Side-chain substitutions in a minibinder against a Sphingomonadaceae aldolase

The helical site on this Sphingomonadaceae aldolase posed a problem of mixed chemistry. Exposed phenylalanines and small alanines lay among acidic and basic side chains, so a binder had to cover a nonpolar surface while accommodating the charges around it.

Target sequence: MTGFQDRERAEAEQFAHDADTLFRIQARRNRLLGEWAAQRMKLSPAETEAYAKGVVQADFEEAGDEDVIRKLMGDIIAAGADTTEGEVRLMLEAKQVEARRQFLT

Starting binder, 69 residues: APPLSPEERLVREEAERRFPRFLAVVNGDDGDDDADDDGGGDDDDFEEYYKRAYRRRMLRLFRRYLRRQ

Backbone model:
Amino acid sequence: MTGFQDRERAEAEQFAHDADTLFRIQARRNRLLGEWAAQRMKLSPAETEAYAKGVVQADFEEAGDEDVIRKLMGDIIAAGADTTEGEVRLMLEAKQVEARRQFLT
Amino acid sequence: APPLSPEERLVREEAERRFPRFLAVVNGDDGDDDADDDGGGDDDDFEEYYKRAYRRRMLRLFRRYLRRQ
Repeated sequence: MTGFQDRERAEAEQFAHDADTLFRIQARRNRLLGEWAAQRMKLSPAETEAYAKGVVQADFEEAGDEDVIRKLMGDIIAAGADTTEGEVRLMLEAKQVEARRQFLT
Repeated sequence: APPLSPEERLVREEAERRFPRFLAVVNGDDGDDDADDDGGGDDDDFEEYYKRAYRRRMLRLFRRYLRRQ
């Protein structure tokens, strides 16, 4: 009677756990990446916090990694600092590794 | 929009249960902060926006997962 519903619930719980893990890793990565970009832009601590949250929000709104890279490049250059697409992409990859390590322990 | 299937409703329930932990990561906050206690006003609307987006994204991922099974 309840055994079938228990299996469906367990599968939903496992899926949600795995998806949530992915979302939290991406959010952590995007915060780290935003903090890096904010440092390049010489933002204050309060501005850094707001910027990093904005990066998480932009990526979470269905932006892919390419959209995040374009956002960071545009913002850094608009602030009068130097960067290249290659540098931003390398930093995104580094922050992905760092964020993933946090959730694999 | 079509109604959620039984499995989709279970996933949404799980998303709602897990959302606070996700939000803590978004805020850069592992439970600490002085300025966050304000559940009023615009902060409530912002949190509700994120919660809806989080549920939507989890359901979208679930639907993609089902199509690949």

Every structure and outcome here was computed, and none was measured. The binder presented two helices joined by a loop. Each step made several substitutions in the template, the best design up to that point, and was compared with it. Substituted residues are always the binder's, and target residues are marked as such.

1. Changing arginine 21 to valine, tyrosine 49 to arginine and tyrosine 54 to leucine ranked far worse, leaving no reliably modelled complex. On the second helix, Tyr54 had hydrogen-bonded to target Asp20 while lying against target Phe23 and Phe60; leucine could offer only nonpolar contact. On the first, valine could not reproduce the salt bridge from Arg21 to the same aspartate. Either might have contributed.

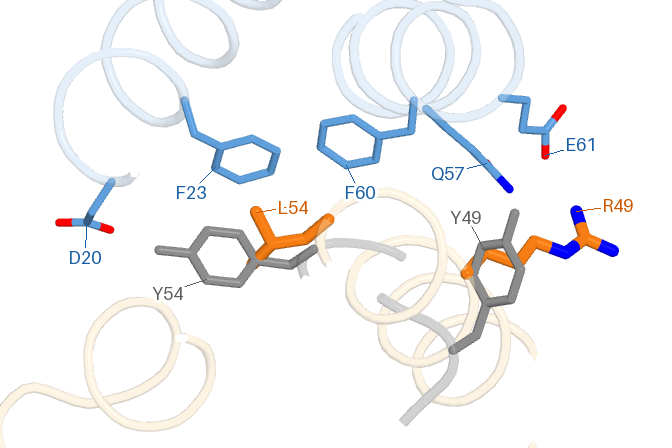
Tyrosine 54 to leucine and tyrosine 49 to arginine near target Asp20, Phe23, Phe60 and Glu61, with old side chains gray, new ones orange and target residues blue. The close-ups each come from a single predicted structure, whose polar contacts are dashed; the text counts only contacts that most of the models share.

2. Glutamate 14 to alanine, arginine 57 to asparagine and phenylalanine 62 to tyrosine gave a predicted gain and became the template. Ala14 removed a negative charge beside target Glu13, which now formed salt bridges with binder Arg17 and Arg18. Asn57 stayed against target Phe23 and Phe60, trading a hydrogen bond to target Gln26 for one to the Phe60 backbone. Tyr62 still met target Phe15. Relief of repulsion was a plausible, though unisolated, cause.

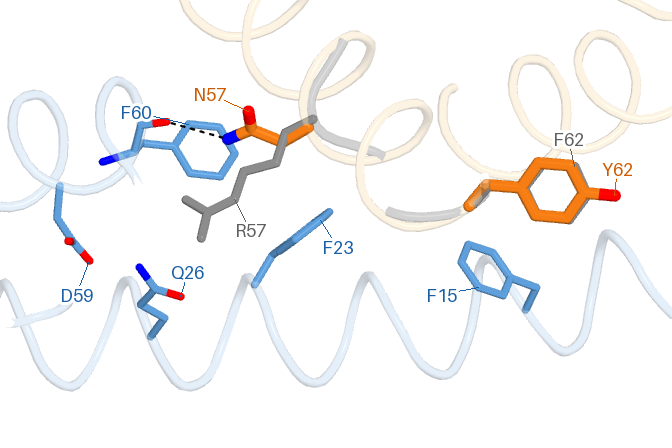
Arginine 57 to asparagine and phenylalanine 62 to tyrosine, with target Phe15, Phe23, Gln26 and Phe60.

3. A large predicted loss followed arginine 18 to tyrosine, valine 26 to glutamate, alanine 53 to valine and asparagine 57 to valine. The binder could no longer be placed with confidence. Tyrosine could not preserve the salt bridge to target Glu13, glutamate put charge where Val26 had touched target Val56, and two branched side chains may have crowded target Phe60.

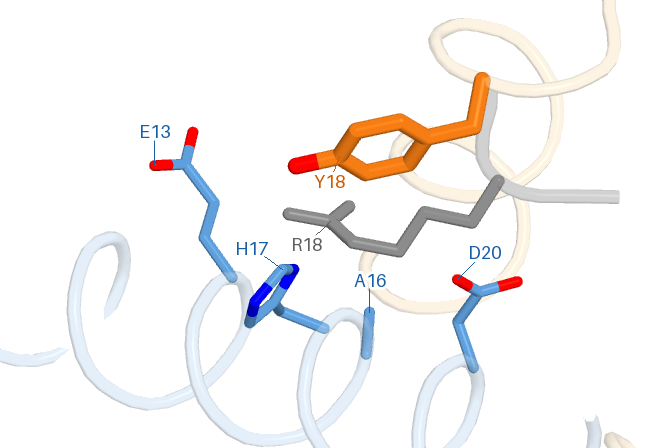
Arginine 18 to tyrosine, beside target Glu13, Ala16, His17 and Asp20.

4. The variant with glutamate 13 to tyrosine, arginine 18 to methionine, tyrosine 50 to lysine and arginine 56 to tryptophan ranked much worse, its placement uncertain. The first two substitutions removed the charges paired with target Arg9 and Glu13. Lysine also introduced charge where Tyr50 had covered target Val56, Gln57 and Phe60, probably a poor setting for it.

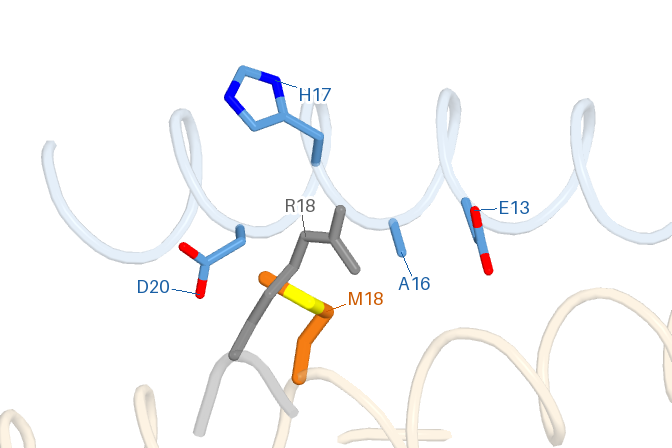
Arginine 18 to methionine, with target Glu13, His17 and Asp20.

5. Leucine 10 to glutamine, arginine 18 to lysine, arginine 21 to alanine and arginine 56 to glutamine brought a large predicted loss. Lys18 preserved arginine's contacts, but Gln10 no longer reached target Glu8, and Gln56 lacked the hydrogen bond to the target Phe60 backbone. Binder Val25 also withdrew from target Ala27 and Arg28, suggesting a loosening in several places.

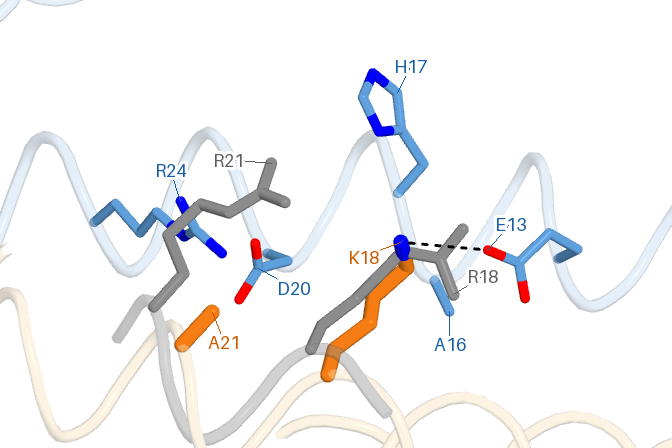
Arginine 18 to lysine and arginine 21 to alanine, near target Glu13, Asp20 and Arg24.

6. Serine 5 to threonine, tyrosine 62 to phenylalanine and arginine 67 to alanine left the ranking essentially unchanged, and the template stayed. Positions 5 and 67 made no persistent target contact. Either ring at position 62 rested on target Phe15, so the hydroxyl seemed to have added little in step 2.

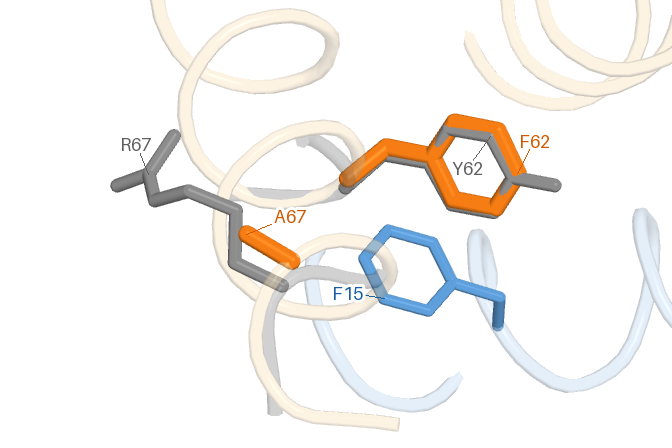
Tyrosine 62 to phenylalanine and arginine 67 to alanine, with target Phe15.

7. With alanine 14 to leucine, arginine 56 to glutamate and asparagine 57 to leucine, the design ranked far worse. Leu14 additionally reached target Ala16, and Leu57 still touched target Phe23 and Phe60, but both hydrogen bonds to the Phe60 backbone disappeared. Binder Leu10 and Val11 lost contacts too. Added nonpolar bulk apparently did not compensate.

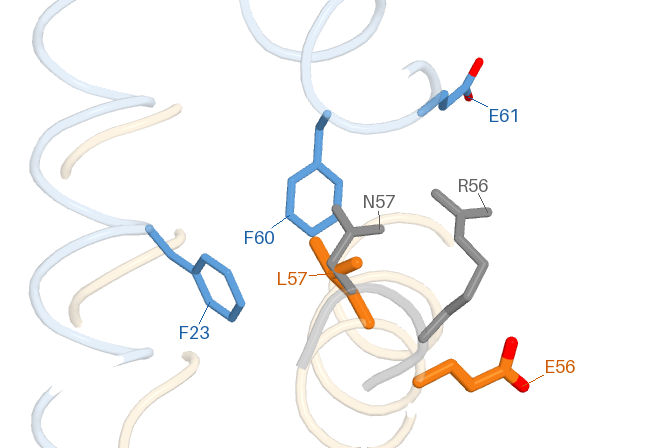
Asparagine 57 to leucine and arginine 56 to glutamate, near target Phe23, Phe60 and Glu61.

8. Arginine 18 to glutamate, valine 25 to threonine, tyrosine 49 to arginine and tyrosine 50 to methionine ranked better, and all were carried forward. Arg49 replaced a hydrogen bond to target Glu61 with a salt bridge, and binder Arg56 now bonded to that residue's backbone. Glu18 gave up the salt bridge to target Glu13 and hydrogen-bonded to target His17, despite the like charge of target Asp20. Thr25 and Met50 touched fewer residues than their predecessors, so the new polar pairings were the likelier explanation.

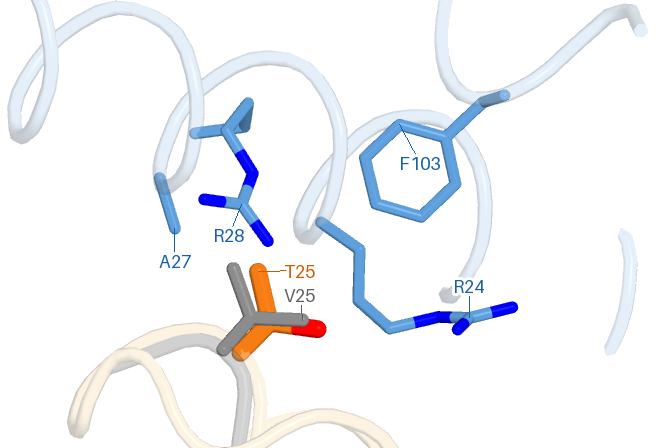
Valine 25 to threonine, among target Arg24, Ala27, Arg28 and Phe103.

9. Neither a predicted gain nor a loss came from threonine 25 to valine, aspartate 34 to serine, methionine 50 to isoleucine and leucine 61 to alanine, which were not kept. Val25 regained target Ala27 and Phe103, whereas Ile50 lost target Gln57 and Ala61 lost target Ala19 and Phe23. These shifts may have offset one another. Loop position 34 stayed clear of the target.

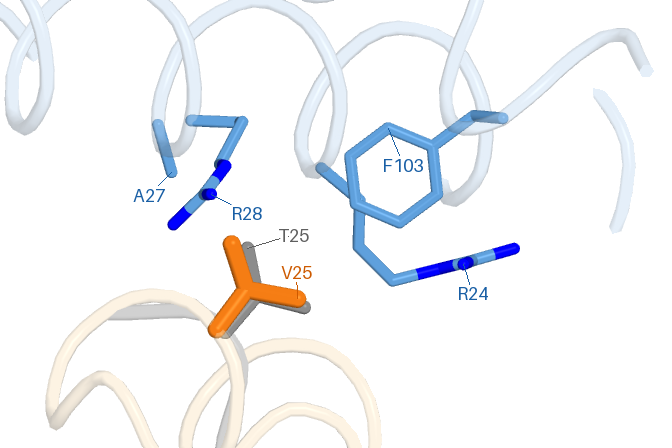
Threonine 25 to valine, with target Arg24, Ala27, Arg28 and Phe103.

10. Threonine 25 to alanine, valine 26 to arginine, arginine 49 to leucine and tyrosine 54 to aspartate ranked far worse, with no dependable binding arrangement predicted. Leucine could not pair with target Glu61. Aspartate removed the ring from target Phe23 and Phe60 and would have faced target Asp20 with a like charge, while Arg26 risked repulsion from target Arg31.

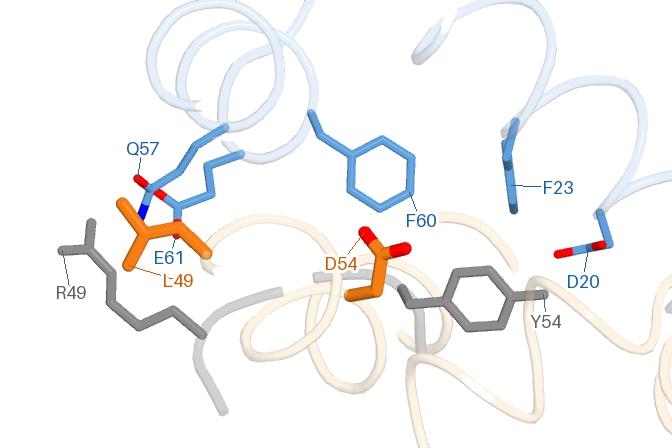
Arginine 49 to leucine and tyrosine 54 to aspartate, overlaid on the template's pose near target Asp20, Phe23, Phe60 and Glu61.

11. The ranking held level after glutamate 7 to methionine, aspartate 30 to proline and arginine 60 to alanine, so the template remained. Met7 exchanged an unfavorable charge beside target Glu8 for contact with Glu8 and Ala12, while Pro30 forfeited the loop's salt bridge to target Arg28. Position 60 had no lasting contact. These peripheral effects were presumably small or compensating.

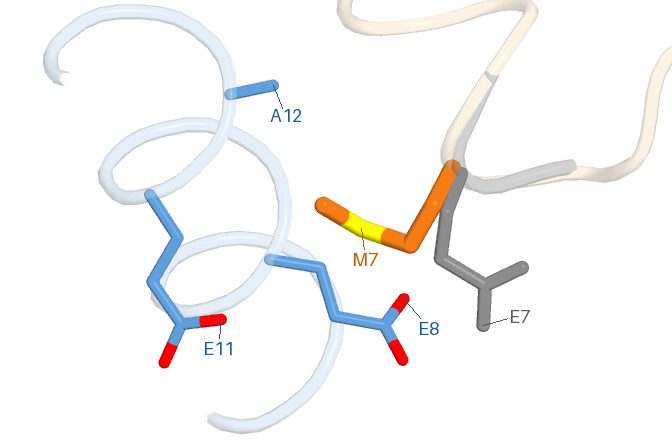
Glutamate 7 to methionine, beside target Glu8, Glu11 and Ala12.

12. Arginine 17 to threonine, glutamate 18 to proline, tyrosine 54 to glutamine and arginine 56 to leucine produced a large predicted loss and an unresolved interface. Proline probably disturbed the first helix where Glu18 had bonded to target His17. Glutamine could hydrogen-bond but offered no ring to target Phe23 and Phe60, and leucine's side chain could not bond to the target Glu61 backbone.

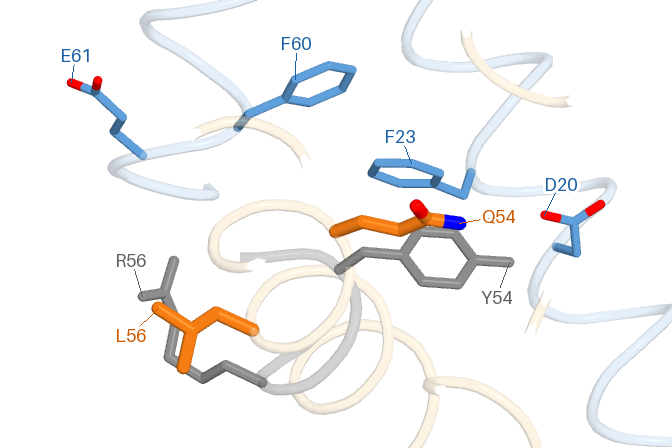
Tyrosine 54 to glutamine and arginine 56 to leucine, with target Asp20, Phe23, Phe60 and Glu61.

13. Substituting phenylalanine 22 to arginine, tyrosine 54 to asparagine, leucine 61 to isoleucine and tyrosine 65 to phenylalanine ranked much worse, and no trustworthy complex emerged. The last two, by target Phe15, were conservative. The first two removed the rings that met target Phe23 and Phe60 from both helices, the more likely source of the damage.

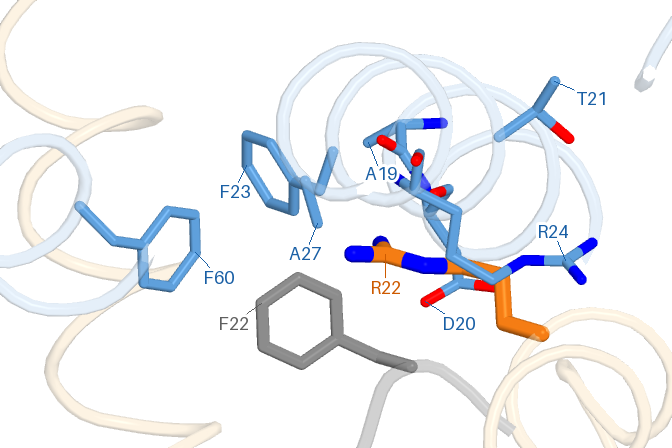
Phenylalanine 22 to arginine, overlaid on the template's pose near target Phe23, Arg24 and Phe60.

14. Valine 26 to glutamine, together with phenylalanine 46, arginine 49 and tyrosine 54 each to asparagine, gave a large predicted loss. The binder's position was again undetermined. Val26 had touched target Val56, Phe46 had lain along target Lys53 and Gln57, and Arg49 had paired with target Glu61. Neutral amides probably replaced neither these contacts nor the Tyr54 ring.

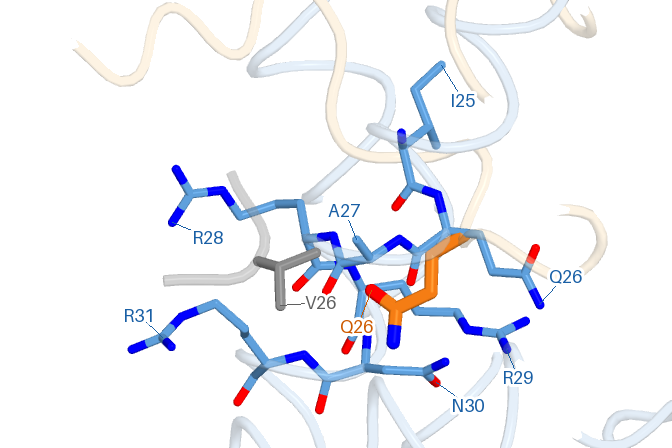
Valine 26 to glutamine, overlaid on the template's pose near target Ala27, Arg28 and Arg31.

15. Arginine 21 to glutamate, threonine 25 to phenylalanine, methionine 50 to leucine and asparagine 57 to tyrosine ranked far worse. Glu21 scarcely reached target Arg24 and formed no salt bridge, while Phe25 extended to target Gln102 and Phe103. Leu50 lost target Gln57, and Tyr57 lacked the hydrogen bond to the target Phe60 backbone. That missing bond echoed step 7, although the contacts did not fully explain so large a fall.

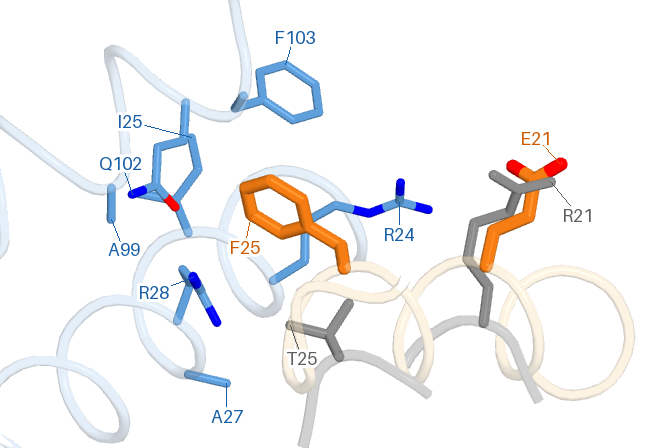
Threonine 25 to phenylalanine and arginine 21 to glutamate, with target Arg24, Arg28, Gln102 and Phe103.

16. Glutamate 7 to methionine, alanine 24 to serine and glycine 31 to proline ranked on a par with the template and were not adopted. Only Met7 touched the target, again at Glu8 and Ala12. With no salt bridge sacrificed this time, the result suggested that it offered little.

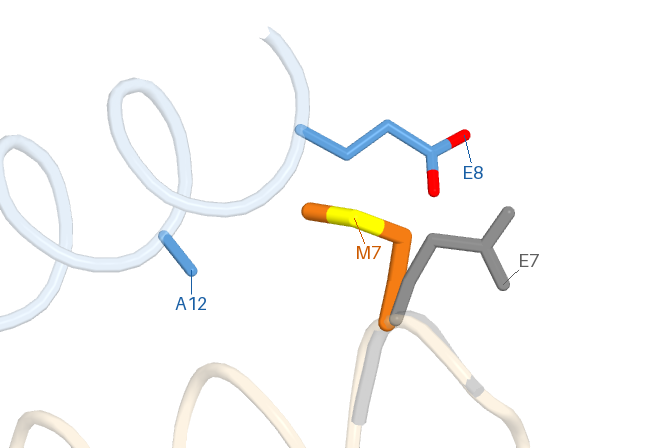
Glutamate 7 to methionine, next to target Glu8 and Ala12.

17. No appreciable change in rank accompanied glutamate 18 to arginine, threonine 25 to valine, asparagine 57 to glutamine and leucine 61 to alanine, and the template stood. Arg18 recovered its salt bridge to target Glu13, Gln57 kept the bond to the target Phe60 backbone, and Val25 and Ala61 behaved as in step 9. Reversing two substitutions from step 8 without evident cost hinted that positions 49 and 50 had mattered more.

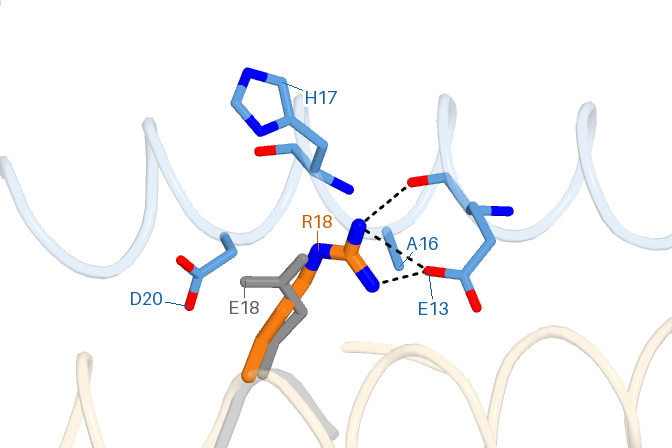
Glutamate 18 to arginine, with target Glu13, Ala16, His17 and Asp20.

18. Arginine 21 to histidine, aspartate 29 to lysine and aspartate 30 to proline ranked about the same and were not retained. His21 touched target Arg24 without the former repulsion, Lys29 made no stable contact, and Pro30 again lost the salt bridge to target Arg28, which appeared dispensable.

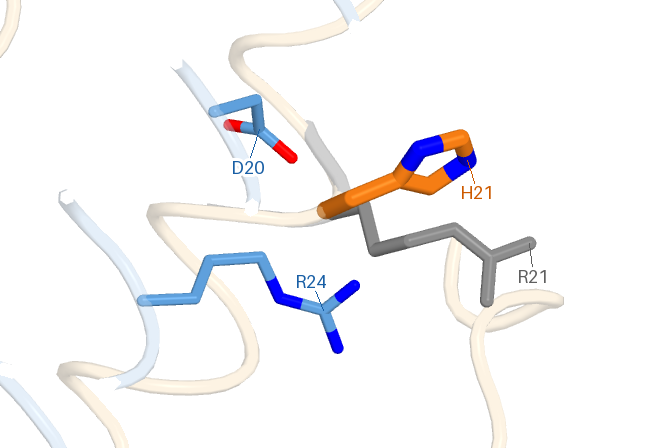
Arginine 21 to histidine, near target Asp20 and Arg24.

The best design was the template from step 8, which combined its substitutions with those of step 2. It ranked better than the start and had a confidently predicted interface.

Final sequence: APPLSPEERLVREAAEREFPRFLATVNGDDGDDDADDDGGGDDDDFEERMKRAYRRNMLRLYRRYLRRQ

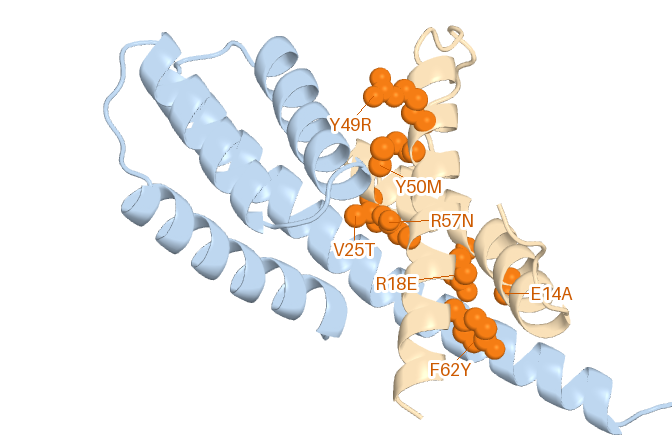
The final complex, with the target pale blue, the binder pale orange and side chains differing from the start as orange spheres.

Although no substitution was tested alone, the predictions favored a nonpolar center bordered by matched polar groups. Binder Phe22 and Tyr54 covered target Phe23 and Phe60, with Tyr54 also bonding to target Asp20. Binder Val11, Met58 and rings at 62 and 65 covered target Phe15. Around these, the better designs had alanine at 14, arginine at 49 to pair with target Glu61, and arginine at 56 with asparagine or glutamine at 57 to reach the target backbone. Position 18 accepted arginine or glutamate, 25 valine or threonine, and 61 leucine or alanine, while the tested loop positions seemed permissive.

The predictions argued against replacing Tyr54 or Arg56, putting polar or charged side chains at 26, or placing valine, leucine or tyrosine at 57, since every variant that did so ranked far worse. Charge at 22 and proline at 18 were also suspect, each on the evidence of one variant.